The site on the transcriptional regulator MraZ from Acidobacteriota posed a mixed chemical problem: hydrophobic side chains lay among charged ones on its helices, while glycines and prolines offered no side-chain hydrogen bonds. An 89-residue, three-helix minibinder was edited against this surface. All structures and outcomes here came from computational predictions, and no affinity was measured.

Target sequence: MDWLSEAASRSILQGVAMFRGSADARIDEKGRFKVPSKFRDVLLKGFGPKVFLTSYGPPSMRLYPLAEWILIEDALRRNHWGDDPRVQQFLRTVDLYGDEQEIDPQGRVLIHPRLRKHTRMNGDVVVLGHPTNLLEIWNEELLMQIQEKEPLGDETIRFVSGILREARHGNGAPPRPGDGPGGGGVPPG

Starting binder sequence: SDDSSDDLLKAAKLIREIIRYMQYIAMQGNLEDIKGWYKEAMKAIKALLKIFKKNKENRKFAKERKKVVKEVYKEQMKRVKKEEKKKKQ

Structure prediction before any mutation:
Amino acid sequence: MDWLSEAASRSILQGVAMFRGSADARIDEKGRFKVPSKFRDVLLKGFGPKVFLTSYGPPSMRLYPLAEWILIEDALRRNHWGDDPRVQQFLRTVDLYGDEQEIDPQGRVLIHPRLRKHTRMNGDVVVLGHPTNLLEIWNEELLMQIQEKEPLGDETIRFVSGILREARHGNGAPPRPGDGPGGGGVPPG
Amino acid sequence: SDDSSDDLLKAAKLIREIIRYMQYIAMQGNLEDIKGWYKEAMKAIKALLKIFKKNKENRKFAKERKKVVKEVYKEQMKRVKKEEKKKKQ
Repeated sequence: MDWLSEAASRSILQGVAMFRGSADARIDEKGRFKVPSKFRDVLLKGFGPKVFLTSYGPPSMRLYPLAEWILIEDALRRNHWGDDPRVQQFLRTVDLYGDEQEIDPQGRVLIHPRLRKHTRMNGDVVVLGHPTNLLEIWNEELLMQIQEKEPLGDETIRFVSGILREARHGNGAPPRPGDGPGGGGVPPG
Repeated sequence: SDDSSDDLLKAAKLIREIIRYMQYIAMQGNLEDIKGWYKEAMKAIKALLKIFKKNKENRKFAKERKKVVKEVYKEQMKRVKKEEKKKKQ
């Protein structure tokens, strides 16, 4: 039995893993969300405690590391997209529900009332990690109802399978150090 | 677009790069590539420190990221060296 290997898996390398998979959590009576331990080290050690909470639409909430949200805002506000009515509507909505917060050392953050009501952030929730550096939080009951009504269908599976077959023709290896400007590759978006 | 807004954007880009470089380090199975990505991560850390030089809390954040990068590097070097030694036996 390799107990040193288990200690290493709880080491700093775990803190640089991607957001991936799911975890259960609760929203307390005060509206506080505690980031599950599965994602907490990734968030705090990789990005730091500053986050942006918002919603793209009920019934889900999104938690972005602040640095990631700044890049999203830049992409939407620069290059004249700020004049597009659809972008304006999107930004108005995410700002209406949006709140810049700092997660405490225990990984907790208060969800302000407008966002909490909009997303039904109370009681049991499911936290989904996305490799694009965000957490998506759903009321558990509502998510399970959506999954029951709209199960993953064969048409969607076939579509995704086609994408995966095409990806096998591409090179998925990470770039080598020193390639291109800044020396780093840009991950797929 | 004032200079502080541009600095914030540059810092956000660097923070994303540093995380990606650390992830690349953690994926490597050979010592040379680990060292290469560490070098790139430290370049990004240096640039971040320059942007954050005048703000105490921002300097602290950047120094903490530097510490994390170093710890990731040490741990991955340790793992790969152990695996190479195991394969030779």

Every edit was made in the binder, and each mutant was compared with the parent sequence, the best design up to that point.

## Mutant 1: p.Gln23Glu

The helix 1 edit p.Gln23Glu scored far below the parent sequence and was discarded. Gln23 had only grazed target Val16, Ala17 and Met18, yet the mutant could not be placed reliably on the target. Glutamate is nearly the same size as glutamine, so the likely cost was a negative charge beside this nonpolar stretch.

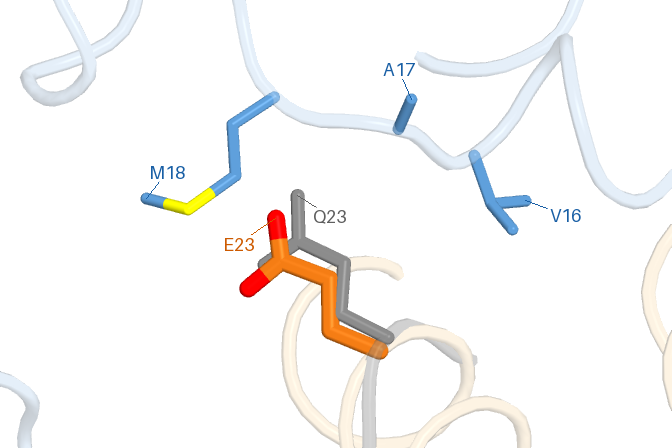
The p.Gln23Glu mutant laid onto the parent pose, with the old side chain gray, the new one orange, and target Val16, Ala17 and Met18 blue. Dashes in these pictures mark polar contacts in a single prediction; a bond that most other predictions lack is treated as absent in the text.

## Mutant 2: p.Arg65Asp

With p.Arg65Asp in helix 3, the design was expected to be a much weaker binder, and the parent sequence stood. Arg65 had hydrogen-bonded to the backbone of target Lys45, whereas the mutant had no dependable binding geometry. A short, negatively charged side chain probably suited the nearby backbone carbonyls poorly.

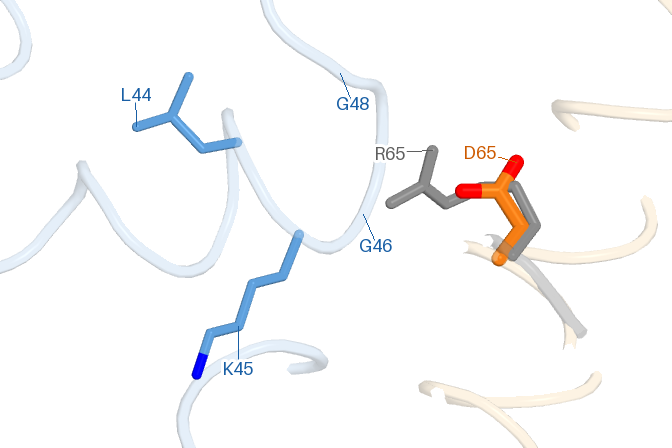
The p.Arg65Asp mutant laid onto the parent pose, beside target Leu44, Lys45, Gly46 and Gly48.

## Mutant 3: p.Ile19Asn

In helix 1, p.Ile19Asn scored far above the parent sequence and was carried forward. Ile19 had rested against target Gly46 and Phe47, at the end of a helix, and Asn19 formed a hydrogen bond to the Gly46 backbone. Glycine leaves its backbone accessible, which plausibly made a small amide a better partner than a branched hydrocarbon.

The binder also shifted. Its Ile15, Met22 and Asp33 gained packing with target Phe47, Gly15 and Arg176, respectively, while its Leu8 and Glu71 lost packing with target Ile70 and Ile12. The hydrogen bond may therefore have supplied only part of the gain.

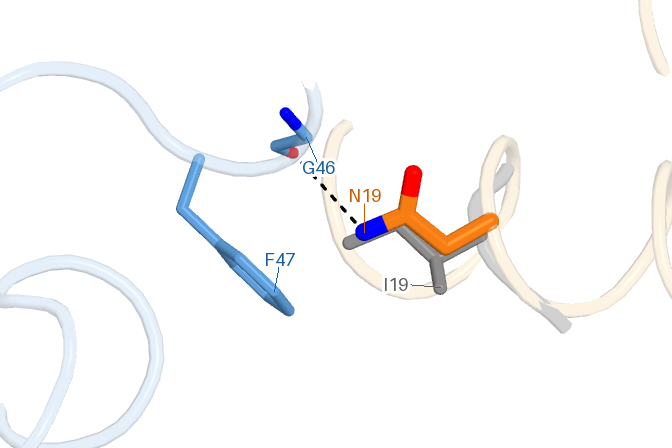
The p.Ile19Asn edit with target Gly46 and Phe47.

## Mutant 4: p.Val68Tyr

The helix 3 mutant p.Val68Tyr scored about level with the parent sequence and was not retained. Val68 had just brushed target Gly15. Tyr68 lay against target Gly15 and Val16 and hydrogen-bonded to their backbones and that of Ile12. Binder Glu75 also engaged target Ser9, while binder Met22 lost its Gly15 contact. The added contacts did not explain the unchanged outcome.

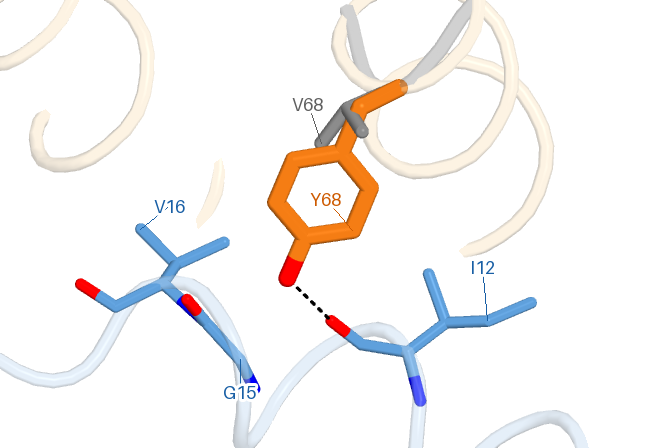
The p.Val68Tyr edit with target Ile12, Gly15 and Val16.

## Mutant 5: p.Glu71Asp

Predicted binding was essentially unchanged by p.Glu71Asp in helix 3, so glutamate stayed. Glu71 had formed a hydrogen bond to target Ser11, and the shorter aspartate made no lasting contact. That bond apparently contributed little, perhaps because water could replace it.

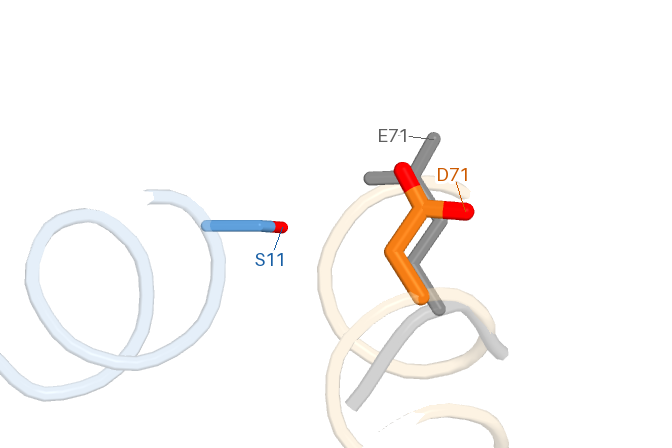
The p.Glu71Asp edit beside target Ser11.

## Mutant 6: Positions 9, 16, 28 and 65

Together, p.Leu9Gln, p.Arg16Phe, p.Gln28Ala and p.Arg65His scored far below the parent sequence, and none was kept. In binder helix 1, Leu9 had contacted target Asp74, and Arg16 had formed a salt bridge with target Glu68 while leaning on Leu71. Binder Gln28, in a loop, and Arg65, in helix 3, had hydrogen-bonded to the backbones of target Pro175 and Lys45, respectively. No reliable complex was predicted for the mutant. Phenylalanine could not have preserved the salt bridge, but the decline could not be assigned to any one edit.

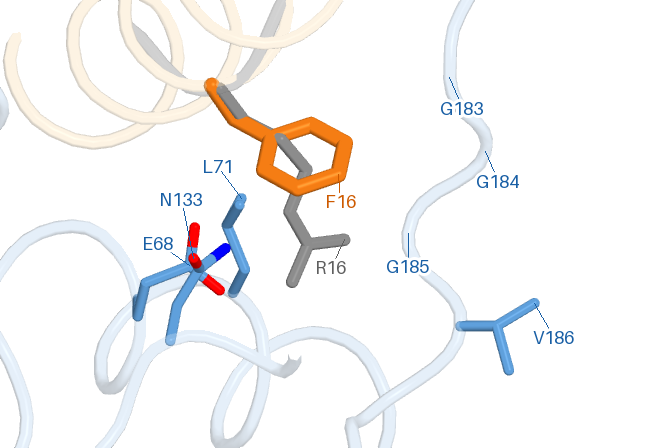
The p.Arg16Phe edit laid onto the parent pose, with target residues including Glu68, Leu71 and Asn133.

## Mutant 7: p.Phe61Ile

A much weaker binder was expected from p.Phe61Ile in helix 3, and the edit was dropped. Phe61 had covered target Gly46, Phe47 and Gly48, where the helix gave way to a loop. Ile61 only skimmed target Phe47, Gly48 and Pro49, and new contacts from binder Val68 and Glu75 did not compensate. Hydrophobicity alone seemed insufficient, probably because a broad ring fitted the glycine-rich surface more closely.

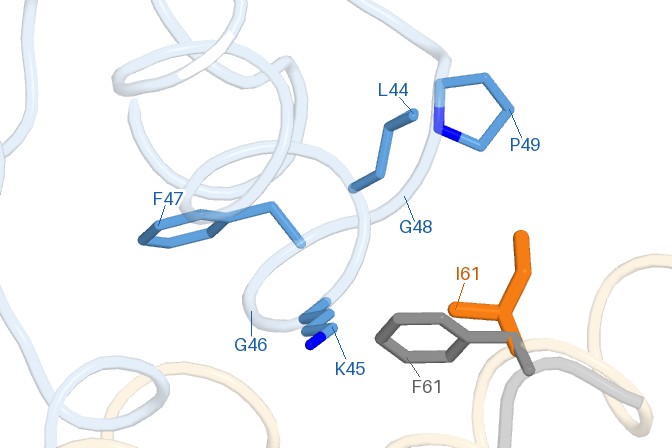
The p.Phe61Ile edit with target Leu44 through Pro49.

## Mutant 8: p.Arg79Ser

Further along helix 3, p.Arg79Ser scored on a par with the parent sequence, which was retained. Arg79 had made marginal contact with target Ile12, and serine made none that persisted. Several contacts elsewhere also disappeared, including the hydrogen bond from binder Arg65 to target Lys45, suggesting that neither Arg79 nor that bond was essential.

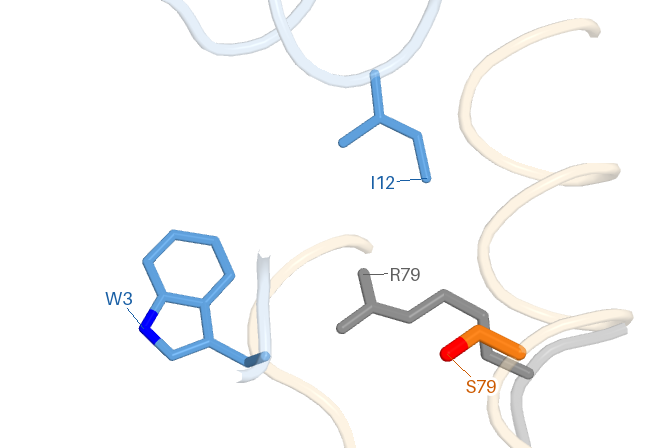
The p.Arg79Ser edit with target Trp3 and Ile12.

## Mutant 9: Positions 13, 17, 37 and 76

The combination of p.Lys13Pro, p.Glu17Thr, p.Trp37Asp and p.Gln76Met scored about the same as the parent sequence and was not adopted. In binder helix 2, Trp37 had lain along target Pro175, Arg176 and Pro177 and hydrogen-bonded to the Pro175 backbone, all of which Asp37 gave up. In helix 3, Met76 settled against target Ile12, which glutamine had scarcely reached. In helix 1, Pro13 kept the contact with target Leu71 despite proline's tendency to disrupt helices, and position 17 remained unengaged.

The binder shifted, bringing its Leu8 onto target Leu66 and Ile70. Either the Trp37 contacts were dispensable or other changes offset their loss.

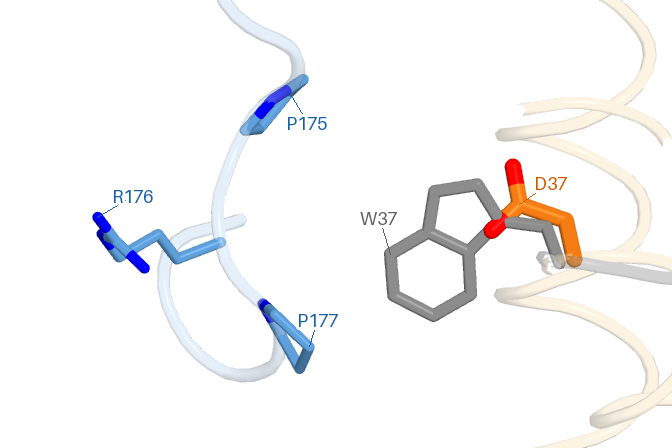
The p.Trp37Asp edit with target Pro175, Arg176 and Pro177.

## Mutant 10: p.Met22Arg

The helix 1 mutant p.Met22Arg was expected to be a weaker binder and was set aside. Met22 had packed against target Gly15, whereas Arg22 made only glancing contact with target Met18 and Gly46. As the pose moved, binder Phe61 and Arg65 lost packing with target Gly46 and Lys45, respectively. The bulky charged group probably fitted less well than methionine and disturbed these contacts.

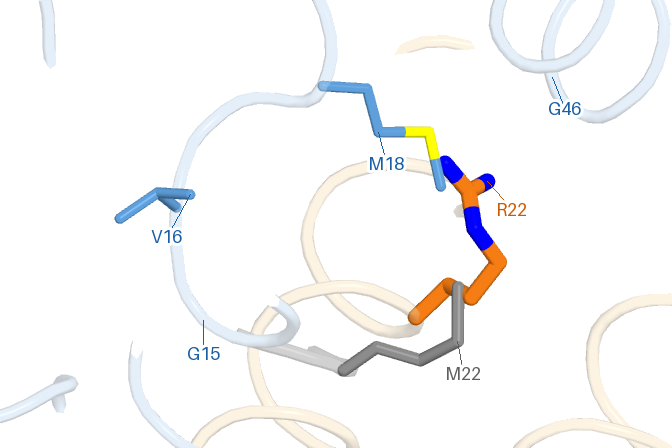
The p.Met22Arg edit with target Gly15, Val16, Met18 and Gly46.

## Mutant 11: p.Phe61His

With p.Phe61His, the design scored far below the parent sequence, so phenylalanine remained. His61 met target Pro49 instead of spanning Gly46 through Gly48, and binder Arg65 lost its packing with target Lys45. The smaller, more polar ring apparently could not cover the same surface, even though it was aromatic.

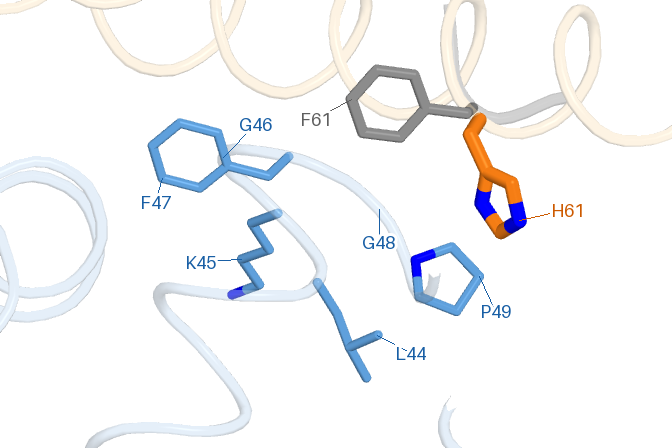
The p.Phe61His edit with target Leu44 through Pro49.

## Mutant 12: p.Phe61Trp

With p.Phe61Trp, the design was expected to be a stronger binder and became the parent sequence. Trp61 preserved the contacts with target Gly46, Phe47 and Gly48 and added a hydrogen bond to the Leu44 backbone. Taken with the isoleucine and histidine results, this suggested that a large, flat ring was the main requirement and the indole NH an added benefit. The gain came despite binder Lys13 approaching the like-charged target Arg78.

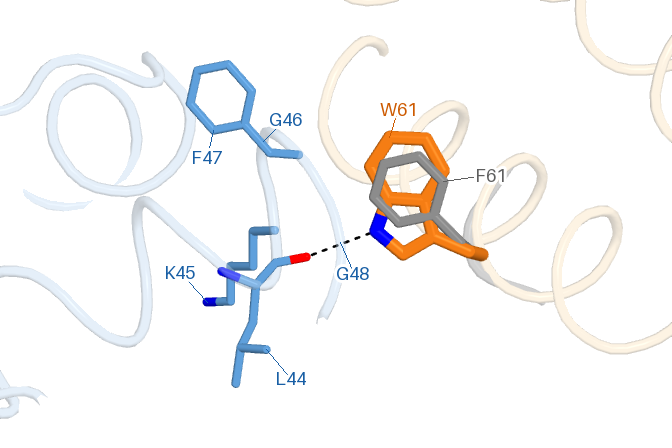
The p.Phe61Trp edit with target Leu44 through Gly48.

## Mutant 13: Positions 26, 59, 65 and 68

Combined, p.Ala26Val, p.Arg59Lys, p.Arg65Leu and p.Val68Tyr scored above the parent sequence, and all four were carried forward. In binder helix 1, Val26 nestled against target Leu13 and Val16, where alanine had made little contact. In helix 3, Leu65 exchanged arginine's hydrogen bonds to the target Gly15 and Lys45 backbones for packing against Gly46. Tyr68 spanned target Ile12, Lys45 and Gly46, whereas valine had contacted Gly15. Position 59 had no consistent partner before or after.

Fuller nonpolar packing in a shifted pose was a plausible explanation, but no single edit could be credited. Tyr68 alone had made no clear difference in mutant 4, so its value may have depended on its neighbors.

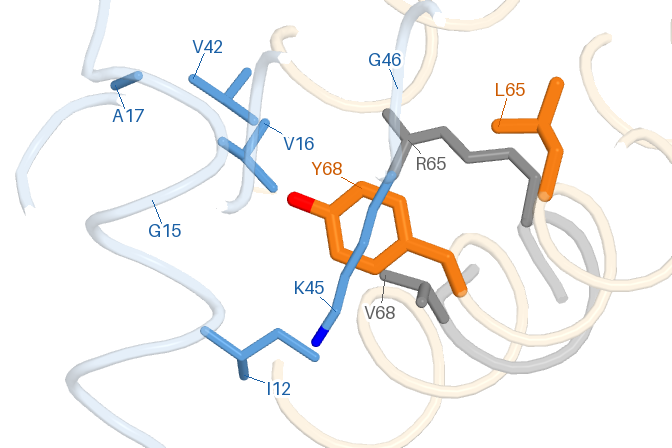
The p.Val68Tyr and p.Arg65Leu edits with target residues including Ile12, Gly15, Lys45 and Gly46.

## Mutant 14: p.Tyr68Asp

The p.Tyr68Asp mutant was expected to be a much weaker binder, and tyrosine was kept. Asp68 lost the ring's contacts with target Ile12 and Gly46 and hardly reached Lys45. Binder Leu65 also came away from Gly46. Because the small valine had been tolerated in an earlier parent sequence, the charge probably mattered as well as the lost bulk.

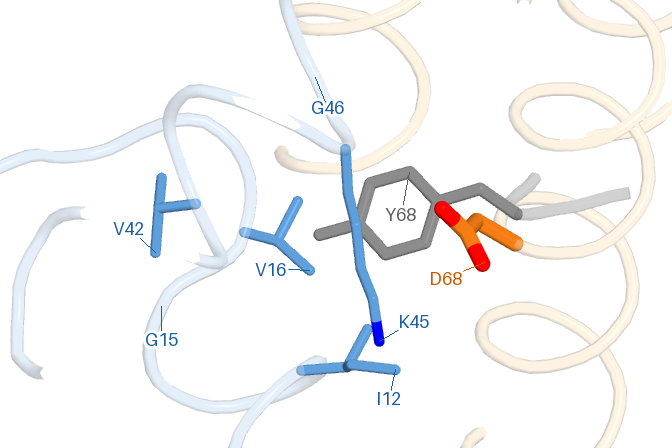
The p.Tyr68Asp edit with target residues including Ile12, Lys45 and Gly46.

## Mutant 15: p.Leu65Val

The edit p.Leu65Val scored below the parent sequence and was rejected. Leu65 had reached target Gly46, but Val65 only brushed target Lys45, and a new contact between binder Met22 and target Val16 did not make up the difference. Valine was probably too short, and its lower helix propensity may have added to the cost.

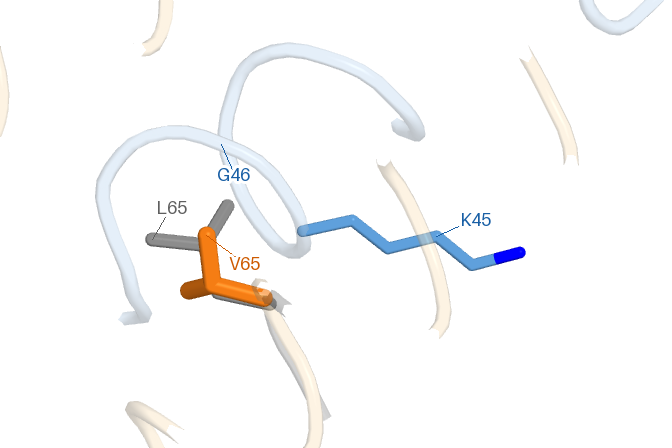
The p.Leu65Val edit with target Lys45 and Gly46.

## Mutant 16: p.Leu8Glu

Early in helix 1, p.Leu8Glu left predicted binding about the same and was not taken forward. Glu8 rested against target Ile70, which leucine had only lightly contacted. Tolerance of such different side chains suggested a position at the edge of the interface.

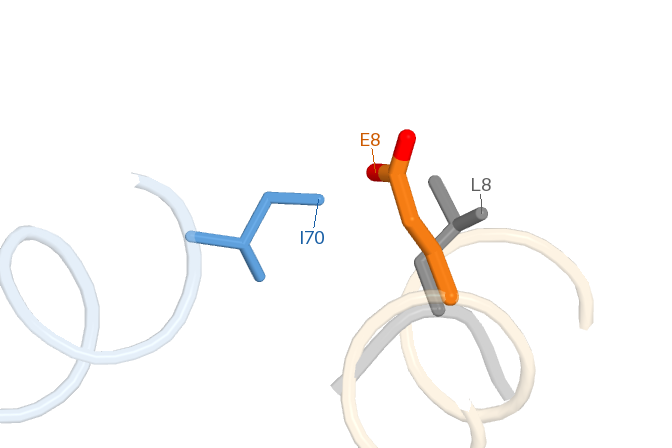
The p.Leu8Glu edit beside target Ile70.

## Mutant 17: p.Asp3Leu

Near the binder's amino terminus, p.Asp3Leu scored roughly level with the parent sequence, which stayed in place. Neither side chain made a sustained contact with the target, consistent with a position outside the interface.

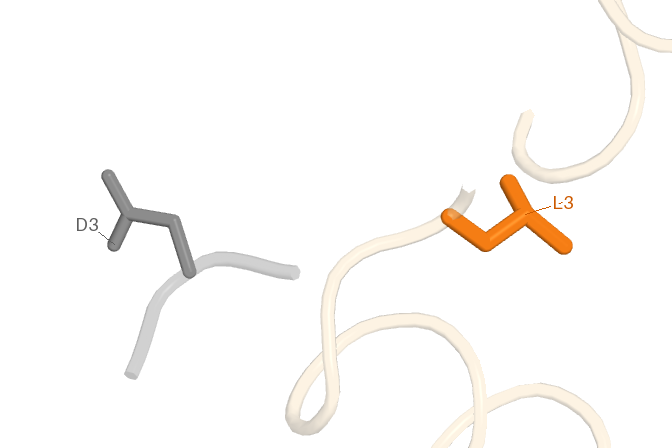
The p.Asp3Leu edit, with the old binder laid onto the new pose and no target residue close enough to draw.

## Final design

Mutant 13 was the best design overall. It scored far above the starting sequence, and its interface was predicted with confidence. It carried p.Ile19Asn, p.Ala26Val, p.Arg59Lys, p.Phe61Trp, p.Arg65Leu and p.Val68Tyr.

Final binder sequence: SDDSSDDLLKAAKLIREINRYMQYIVMQGNLEDIKGWYKEAMKAIKALLKIFKKNKENKKWAKELKKYVKEVYKEQMKRVKKEEKKKKQ

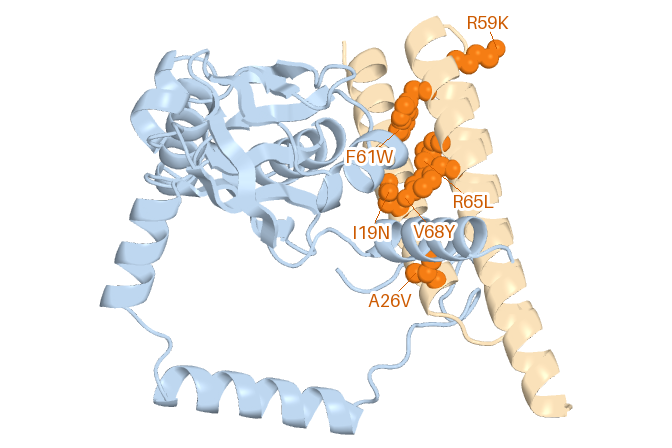
The whole final complex, with the target pale blue, the binder pale orange, and side chains that differ from the start as orange spheres.

## What the predictions favored

The predictions favored a binder that closely covered target Leu44 through Gly48 and hydrogen-bonded to that segment's backbone. This meant a small amide at binder position 19 and a large aromatic ring, preferably tryptophan, at 61. In the final setting, they also favored leucine's reach at 65 and tyrosine at 68, which linked that segment to target Ile12.

Around this core, binder Val26 and Val72 covered the hydrophobic patch of target Ile12, Leu13 and Val16, while binder Arg16 and Asp33 formed salt bridges with target Glu68 and Arg176. None of these was tested alone. Binder positions 3, 8, 71 and 79 tolerated the single edits tried.

The predictions disfavored acidic side chains at binder positions 23, 65 and 68, arginine at 22, and smaller replacements that gave up contact with target Gly46, namely isoleucine or histidine at 61 and valine at 65.